The binder covers a mostly helical surface of its target, a RelE/ParE family toxin from a type II toxin-antitoxin system. Aromatic and aliphatic side chains lie among charged ones on this surface, and a few strand and loop residues complete it.

The target sequence is: MAVRIFKNAWFERFTRKQRIADAALVDAVRRAERGQIDADLGGGVIKQRVARAGQGKSGGYRTIILFRLEQRAFFVFGFAKSEQANIEDGEEALFKKMAKELLALSDAQMAVLIGKGRFSEVEDGEEV

The starting design, a 90-residue minibinder, is: LTKAEKSRLAKRYRRAFNLLMYRYQQKDNPGWQPDPADVAEDEAGMDEADEALIAEVKEESEGYTDLEHLQAALDYDLLAIRLDTADADQ

Predicted complex (target, then binder):
């Protein structure tokens, strides 16, 4: 039912440096589960805003999520709203390639990757 | 390859992935710098083969566009994932 949520190791570093709370990541995915997607790039790739903790003045962040409803979401990249960065068509295709590989991982493969610290699971109800 | 050899190689590829992703992030954020502790973690325990790959990646990527950085980064990430999961479904 509820989508399981993961950060790859790179995104973990990004969120720690930018002080993005896990609760904001959960909110972004729960919005996507309700069909509230900021940009659907196809191939399981969505672009989703993530609110800044503490109501920061620079607004939110934009994230790339590899998403499959009723299964999994992987946060794999993010950038601050003030950067105004856009994803080009070629970059979009690369994220779609990544989505094909990651969304096809078995539960056994995911367990190994989590145990090796390549992904971390985001839990509902965790607080900043 | 043994499990230990696969693990070392996967870590080597993840170092390359991290380097390329930092450069990709910096092109969108020129003043951005990685956390020094993360850099130290990436550099810890490198042997000669690790250093050789990182030097090669640094040299090859000097002229990369944003797209080329992302392409290379994701290629290394997927190689590392395959090595880490090689025995999971055996």
């Amino acid at each position: 039912m509820a989508v399981r949520i993961f950060k790859n190791a790179w995104f973990e570093r990004f969120t720690r440096k930018q002080r993005i709370a896990d609760a904001a990541l959960v909110d972004a995915v729960r919005r996507a589960e309700r069909g509230q997607i900021d940009a659907d790039l196809g191939g399981g790739v969505i672009k989703q805003r993530v609110a800044r903790a503490g109501q920061g003045k620079s607004g939110g962040y934009r994230t790339i999520i590899l998403f499959r409803l009723e299964q999994r979401a992987f946060f794999v990249f993010g950038f601050a709203k003030s950067e105004q960065a856009n994803i080009e068509d070629g970059e979009e295709a690369l994220f779609k390639k990544m989505a094909k590989e990651l969304l096809a991982l078995s539960d056994a493969q995911m367990a190994v990757l989590i145990g090796k610290g390549r992904f971390s699971e985001v839990e509902d109800g965790e607080e900043v | 390859l043994t499990k230990a050899e696969k693990s070392r190689l996967a870590k080597r590829y993840r170092r390359a992935f991290n380097l390329l992703m930092y450069r990709y992030q910096q092109k969108d954020n020129p003043g951005w710098q990685p956390d020094p502790a993360d850099v130290a973690e990436d550099e810890a325990g490198m042997d000669e083969a690790d250093e050789a790959l990182i030097a090669e990646v640094k040299e090859e990527s000097e002229g990369y566009t944003d797209l080329e950085h992302l392409q290379a980064a994701l290629d290394y990430d997927l190689l590392a994932i395959r090595l880490d999961t090689a025995d999971a479904d055996q």

The binder's first helix lies against target W10 and F77, its second faces target R13, and its fourth runs along the target from G90 to K116. All structures and outcomes here are computed, with each effect taken from a score of the predicted interface and none confirmed by experiment. Each mutant is made from, and compared with, the working design, meaning the best one so far.

What does R14Y do in the binder's first helix, where the arginine rests against target R118, close to its positive charge? The modelled interaction gets stronger, and R14Y enters the working design. Y14 also lies against R118, so the likely benefit is that an uncharged ring keeps the contact without the repulsion. Elsewhere, binder S7 gains a hydrogen bond to target K116, while binder D89 loses one to target Q109.

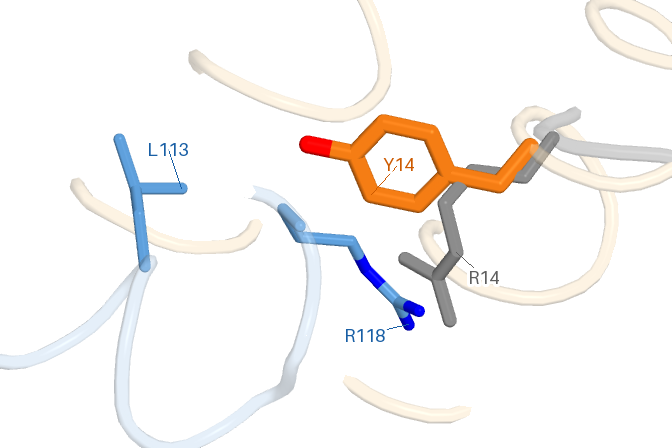
R14Y is shown with target L113 and R118, with the old side chain in gray, the new one in orange and target residues in blue. Each close-up shows one of several predicted models, with close polar atoms joined by dashes; a bond that most other predictions lack is treated as absent in the text.

Binder S7, also in the first helix, now hydrogen-bonds to target K116, so how does S7D fare? The score is about the same, and serine stays. D7 forms a salt bridge with K116, but binder K3 also comes near that lysine, and their repulsion may offset any gain.

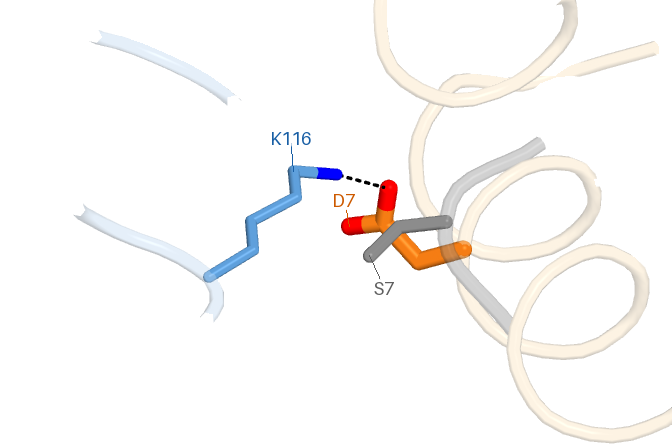
S7D is shown beside target K116.

In the loop at the binder's end, D89 only grazes target S106 and A108. What follows from D89I? It is expected to make little difference and is not kept. The isoleucine just brushes A108, probably burying too little surface for its hydrophobic character to count.

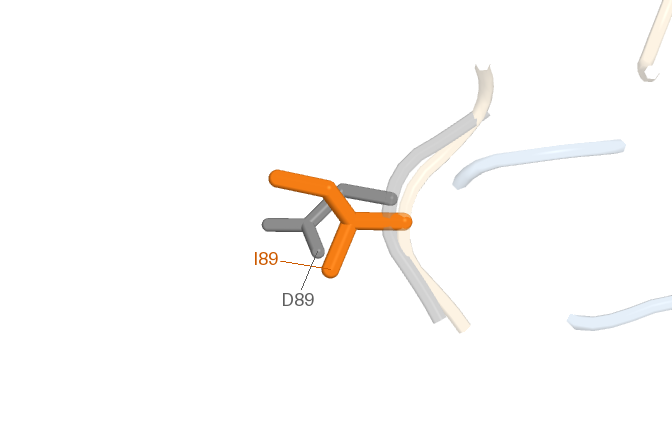
D89I is shown with no target residue near enough to be drawn.

What about D38E in the second helix, where the aspartate lies against target R13 and forms salt bridges with R13 and R16? The modelled interaction holds roughly steady, so D38 remains. E38 still touches R13 but makes neither bridge, and binder Y22 loses its hydrogen bond to R13. New contacts, including binder W32 against target F14, may compensate, or these polar links may contribute little.

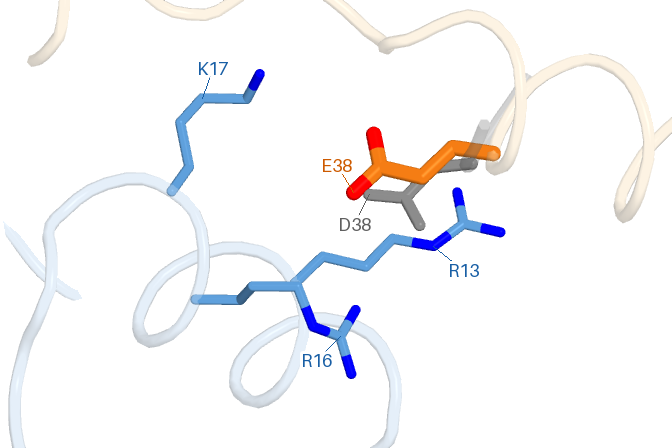
D38E appears with target R13, R16 and K17.

Binder L67 in the fourth helix sits against target G90 and E91. How does L67F compare? The two are about level by the score, and leucine is retained. The phenylalanine keeps both contacts and also reaches target L94, which suggests that extra coverage here is worth little.

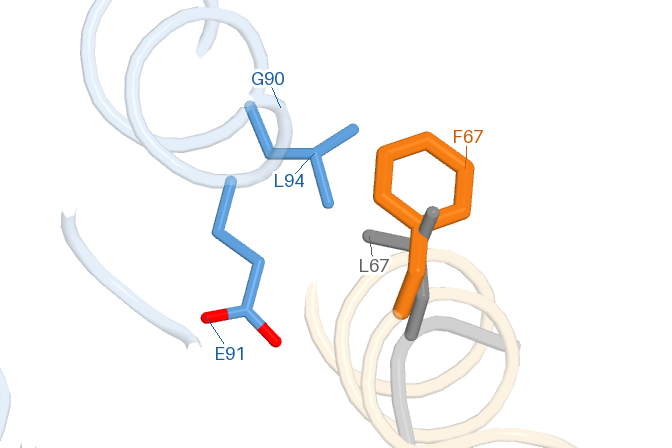
L67F is drawn with target G90, E91 and L94.

And what if that same leucine, against target G90 and E91, undergoes the substitution L67Y? The score again hardly moves, and the mutant is set aside. Y67 touches G90, E91 and L94 just as phenylalanine does. The site seems to accept several bulky side chains without rewarding a ring or a hydroxyl.

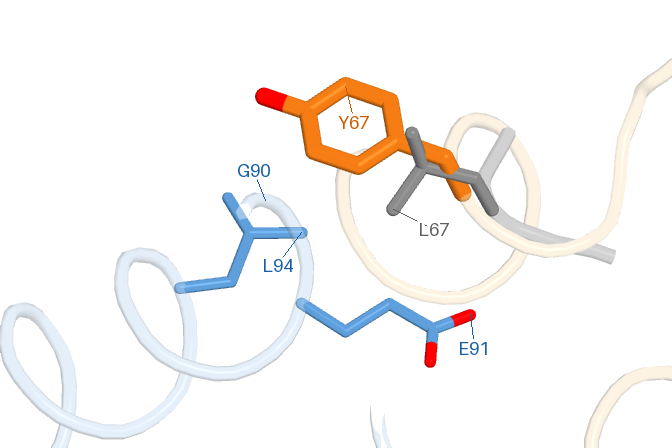
L67Y is drawn with target G90, E91 and L94.

How does the design respond to D89N, at the loop position that skims target S106 and A108? No real change is predicted, and the aspartate stays. N89 makes only glancing contact with S106, A108 and Q109. With acidic, hydrophobic and neutral polar residues faring alike, this position probably lies outside the useful interface.

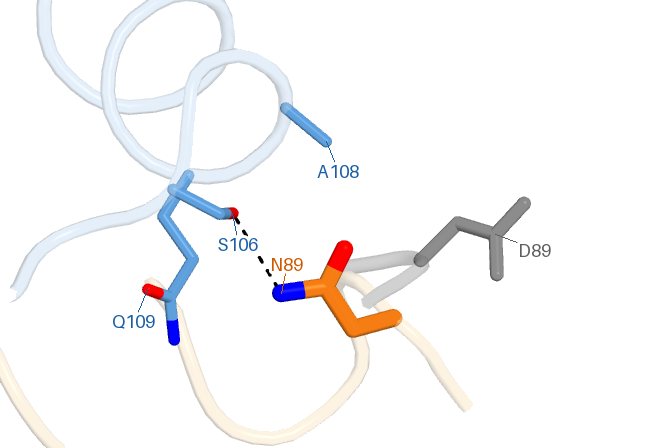
D89N is shown near target S106, A108 and Q109.

Binder K27 in the first helix makes marginal contact with target E91. What is the effect of K27N? The modelled interaction is about as strong as before, and the substitution is not adopted. N27 has no consistent contact with the target, so the lysine apparently gains little from the opposite charge nearby.

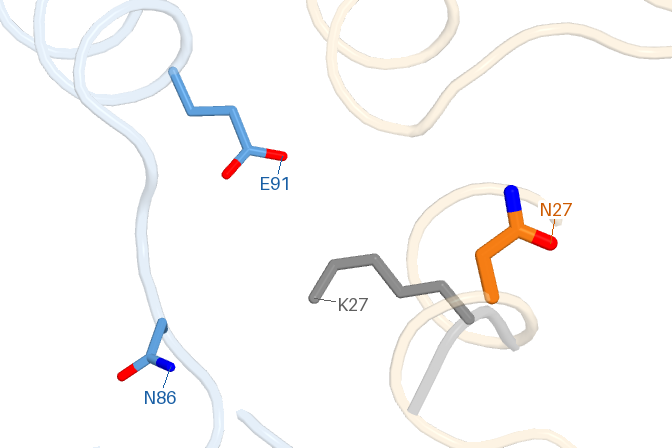
K27N appears with target N86 and E91.

What happens with T85N in the fourth helix, where the threonine nestles against target Q109 and L113? This substitution is expected to hurt, and T85 stays. N85 touches the same pair, but binder A88 loses contact with target Q109, and binder L78 with target K97. A plausible reason is that the more polar, differently shaped amide fits poorly beside L113 and shifts how the helix sits.

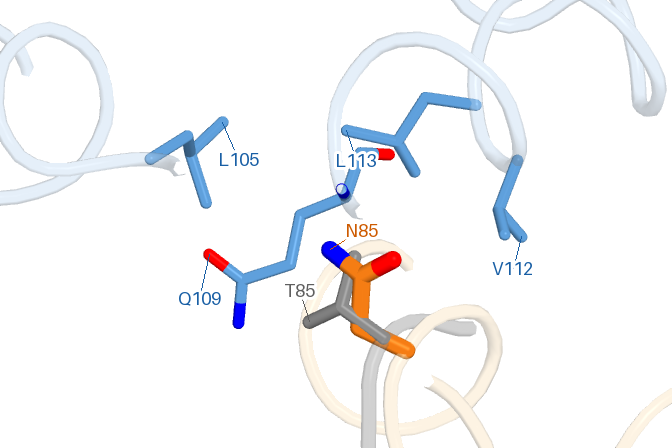
T85N is shown among target L105, Q109, V112 and L113.

Binder L74, in the same helix, rests on target L94 and M98. Where does L74I rank? It comes out about even with the working design, which keeps its leucine. I74 holds both contacts and adds target F95. The two isomers presumably cover this hydrophobic patch about equally well.

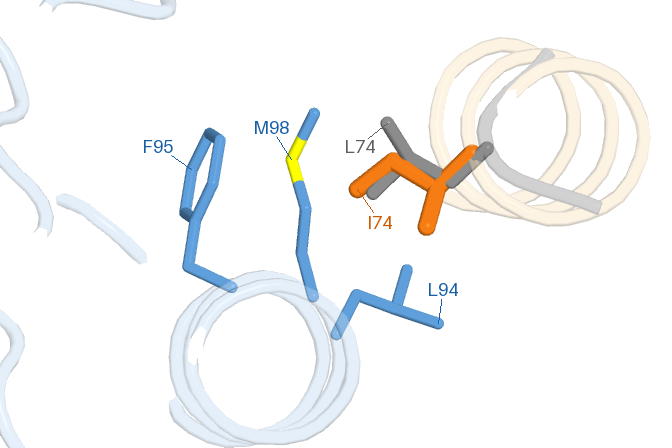
L74I is drawn with target L94, F95 and M98.

What comes of D77Y in the fourth helix, where the aspartate scarcely reaches target N8 and M98? The mutant is superior by the score and becomes the working design. Y77 lies against target M98 and L102, so the gain probably comes from replacing a short, charged group with a ring that covers nonpolar surface. Other contacts shift too: binder D84 meets target L113 but loses its salt bridge to R118, and binder S7 loses its hydrogen bond to target K116.

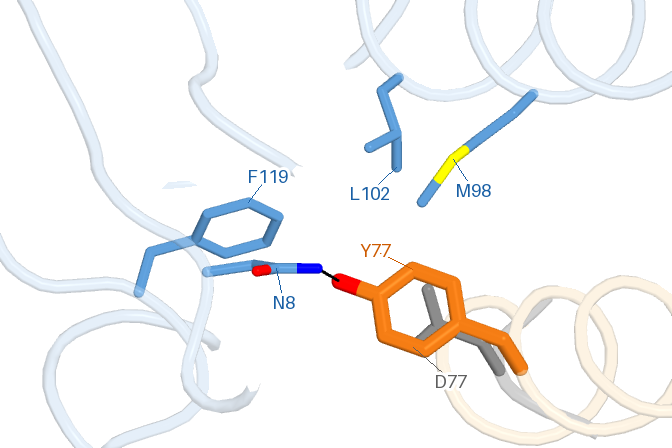
D77Y appears with target N8, M98, L102 and F119.

Binder D28 in the first helix lightly brushes target E83 and Q84. What does reversing its charge with D28K do? It is expected to help, and it joins R14Y and D77Y in the working design. K28 donates a hydrogen bond to the backbone of target N86 and forms a salt bridge with target E91. A long, positive side chain seems to suit this acidic region, even though binder D66 now sits near the like charge of E91.

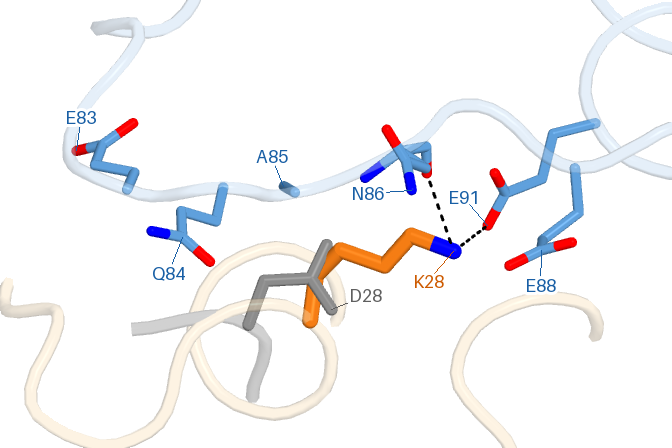
D28K is shown with target E83, Q84, A85, N86, E88 and E91.

How does Y22R fare, given that this first-helix tyrosine leans on target W10 and hydrogen-bonds to R13? The score is essentially unchanged, and Y22 is kept. R22 still lies against W10, but it brings a positive charge near R13, and binder Q33 loses its backbone hydrogen bond to target K17. The contacts do not explain why this costs so little.

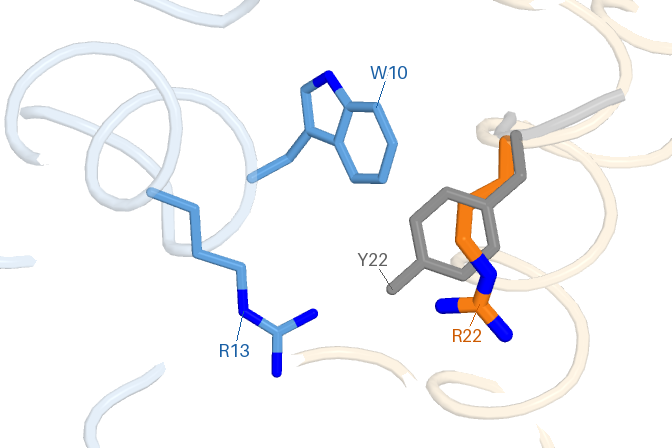
Y22R is drawn beside target W10 and R13.

In the fourth helix, binder Q71 touches target L94. What does Q71Y bring? The modelled interaction stays much the same, so the glutamine remains. Y71 also touches L94 and finds no new partner, which may be why its larger surface adds nothing.

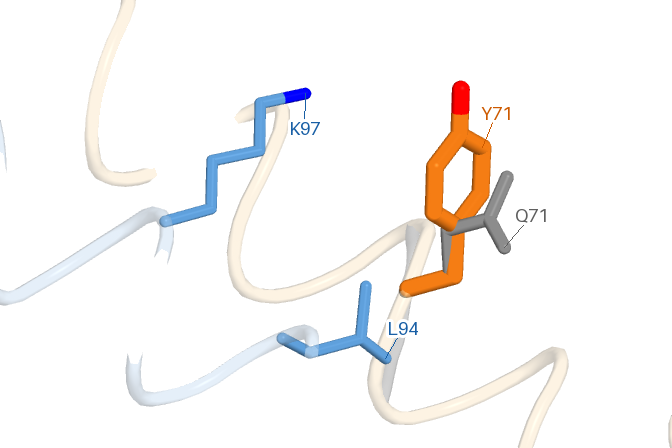
Q71Y appears with target L94 and K97.

What is the result of Y14A in the first helix, where the ring lies against target R118? The modelled interaction gets far weaker, and the working design keeps Y14. A14 hardly reaches R118, and binder I81 loses contact with target L102. Polar links regained by binder D84 and D89 do not make up the loss. Since alanine is uncharged too, tyrosine's advantage likely depends on filling this space as well as on avoiding repulsion.

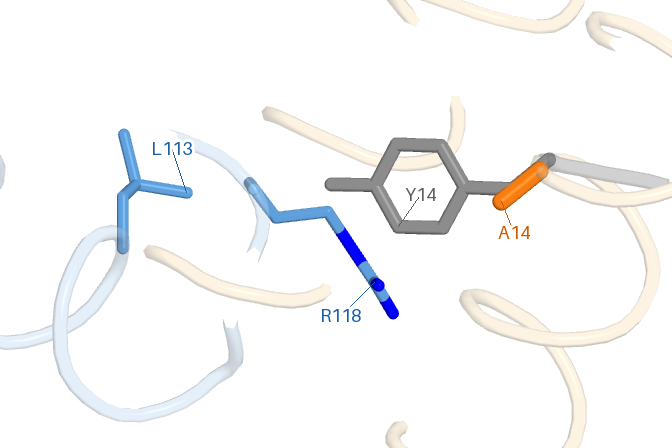
Y14A is shown with target L113 and R118.

Binder R82 in the fourth helix forms a salt bridge with target E101. How does R82Q compare? It is neither superior nor inferior by the score and is not carried forward. Q82 makes no lasting target contact, and binder K28 loses its hydrogen bond to target N86. The bridge may be worth little because water competes for both charges.

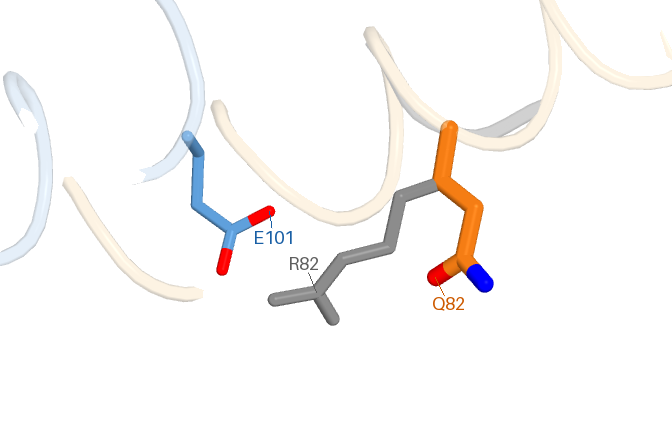
R82Q is drawn beside target E101.

What does T85V do, replacing the fourth-helix threonine that meets target Q109 and L113? It is expected to be about neutral, and the threonine stays. V85 keeps both contacts, while binder D89 gains a hydrogen bond to target S106. Valine shares threonine's branched shape and asparagine does not, so shape probably matters more here than the hydroxyl.

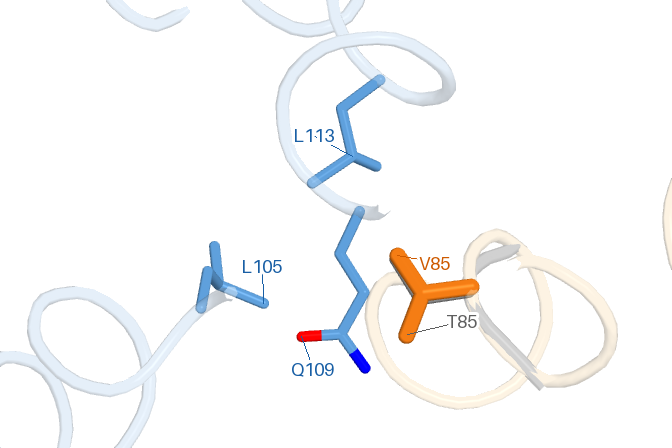
T85V appears with target L105, Q109 and L113.

The best design overall carries R14Y, D28K and D77Y. It is far superior to the start by the score, and its interface is predicted with confidence.

Its sequence is: LTKAEKSRLAKRYYRAFNLLMYRYQQKKNPGWQPDPADVAEDEAGMDEADEALIAEVKEESEGYTDLEHLQAALDYYLLAIRLDTADADQ

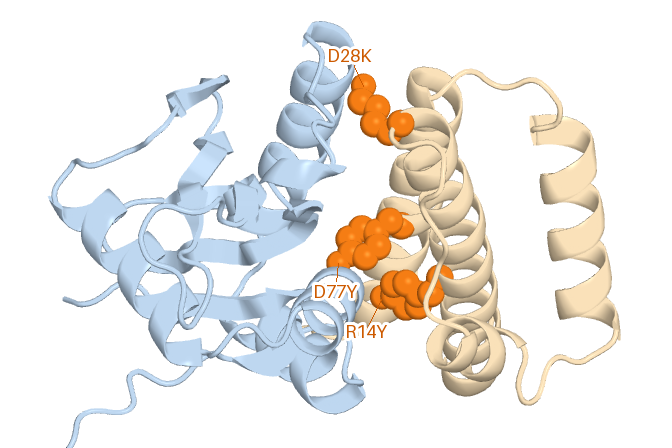
The whole final complex is shown with the target in pale blue, the binder in pale orange and the side chains that differ from the start as orange spheres.

Against this target, the predictions favor a large, uncharged ring at binder position 14 against target R118, another at position 77 over target M98 and L102, and a long, positive side chain at position 28 that reaches target E91 and the N86 backbone. These add to a broad hydrophobic interface. Binder F17, M21, Y22 and Y24 cover target W10 and F77, while binder L67, L70, L74, L78 and I81 follow the target surface that includes L94, F95, M98, L102 and L113. Acidic binder residues D38, E41 and D42 surround target R13. Many of these positions are never varied, so their roles rest on modelled contacts alone.

The predictions also favor a small, branched residue such as threonine or valine at binder position 85. They argue against asparagine there, against a tiny or positive side chain at position 14, and against aspartate at positions 28 and 77. They show little reward for larger rings at binder positions 67 and 71, for salt bridges from positions 7 and 82, or for the substitutions tried at positions 27 and 89, which only skim the target.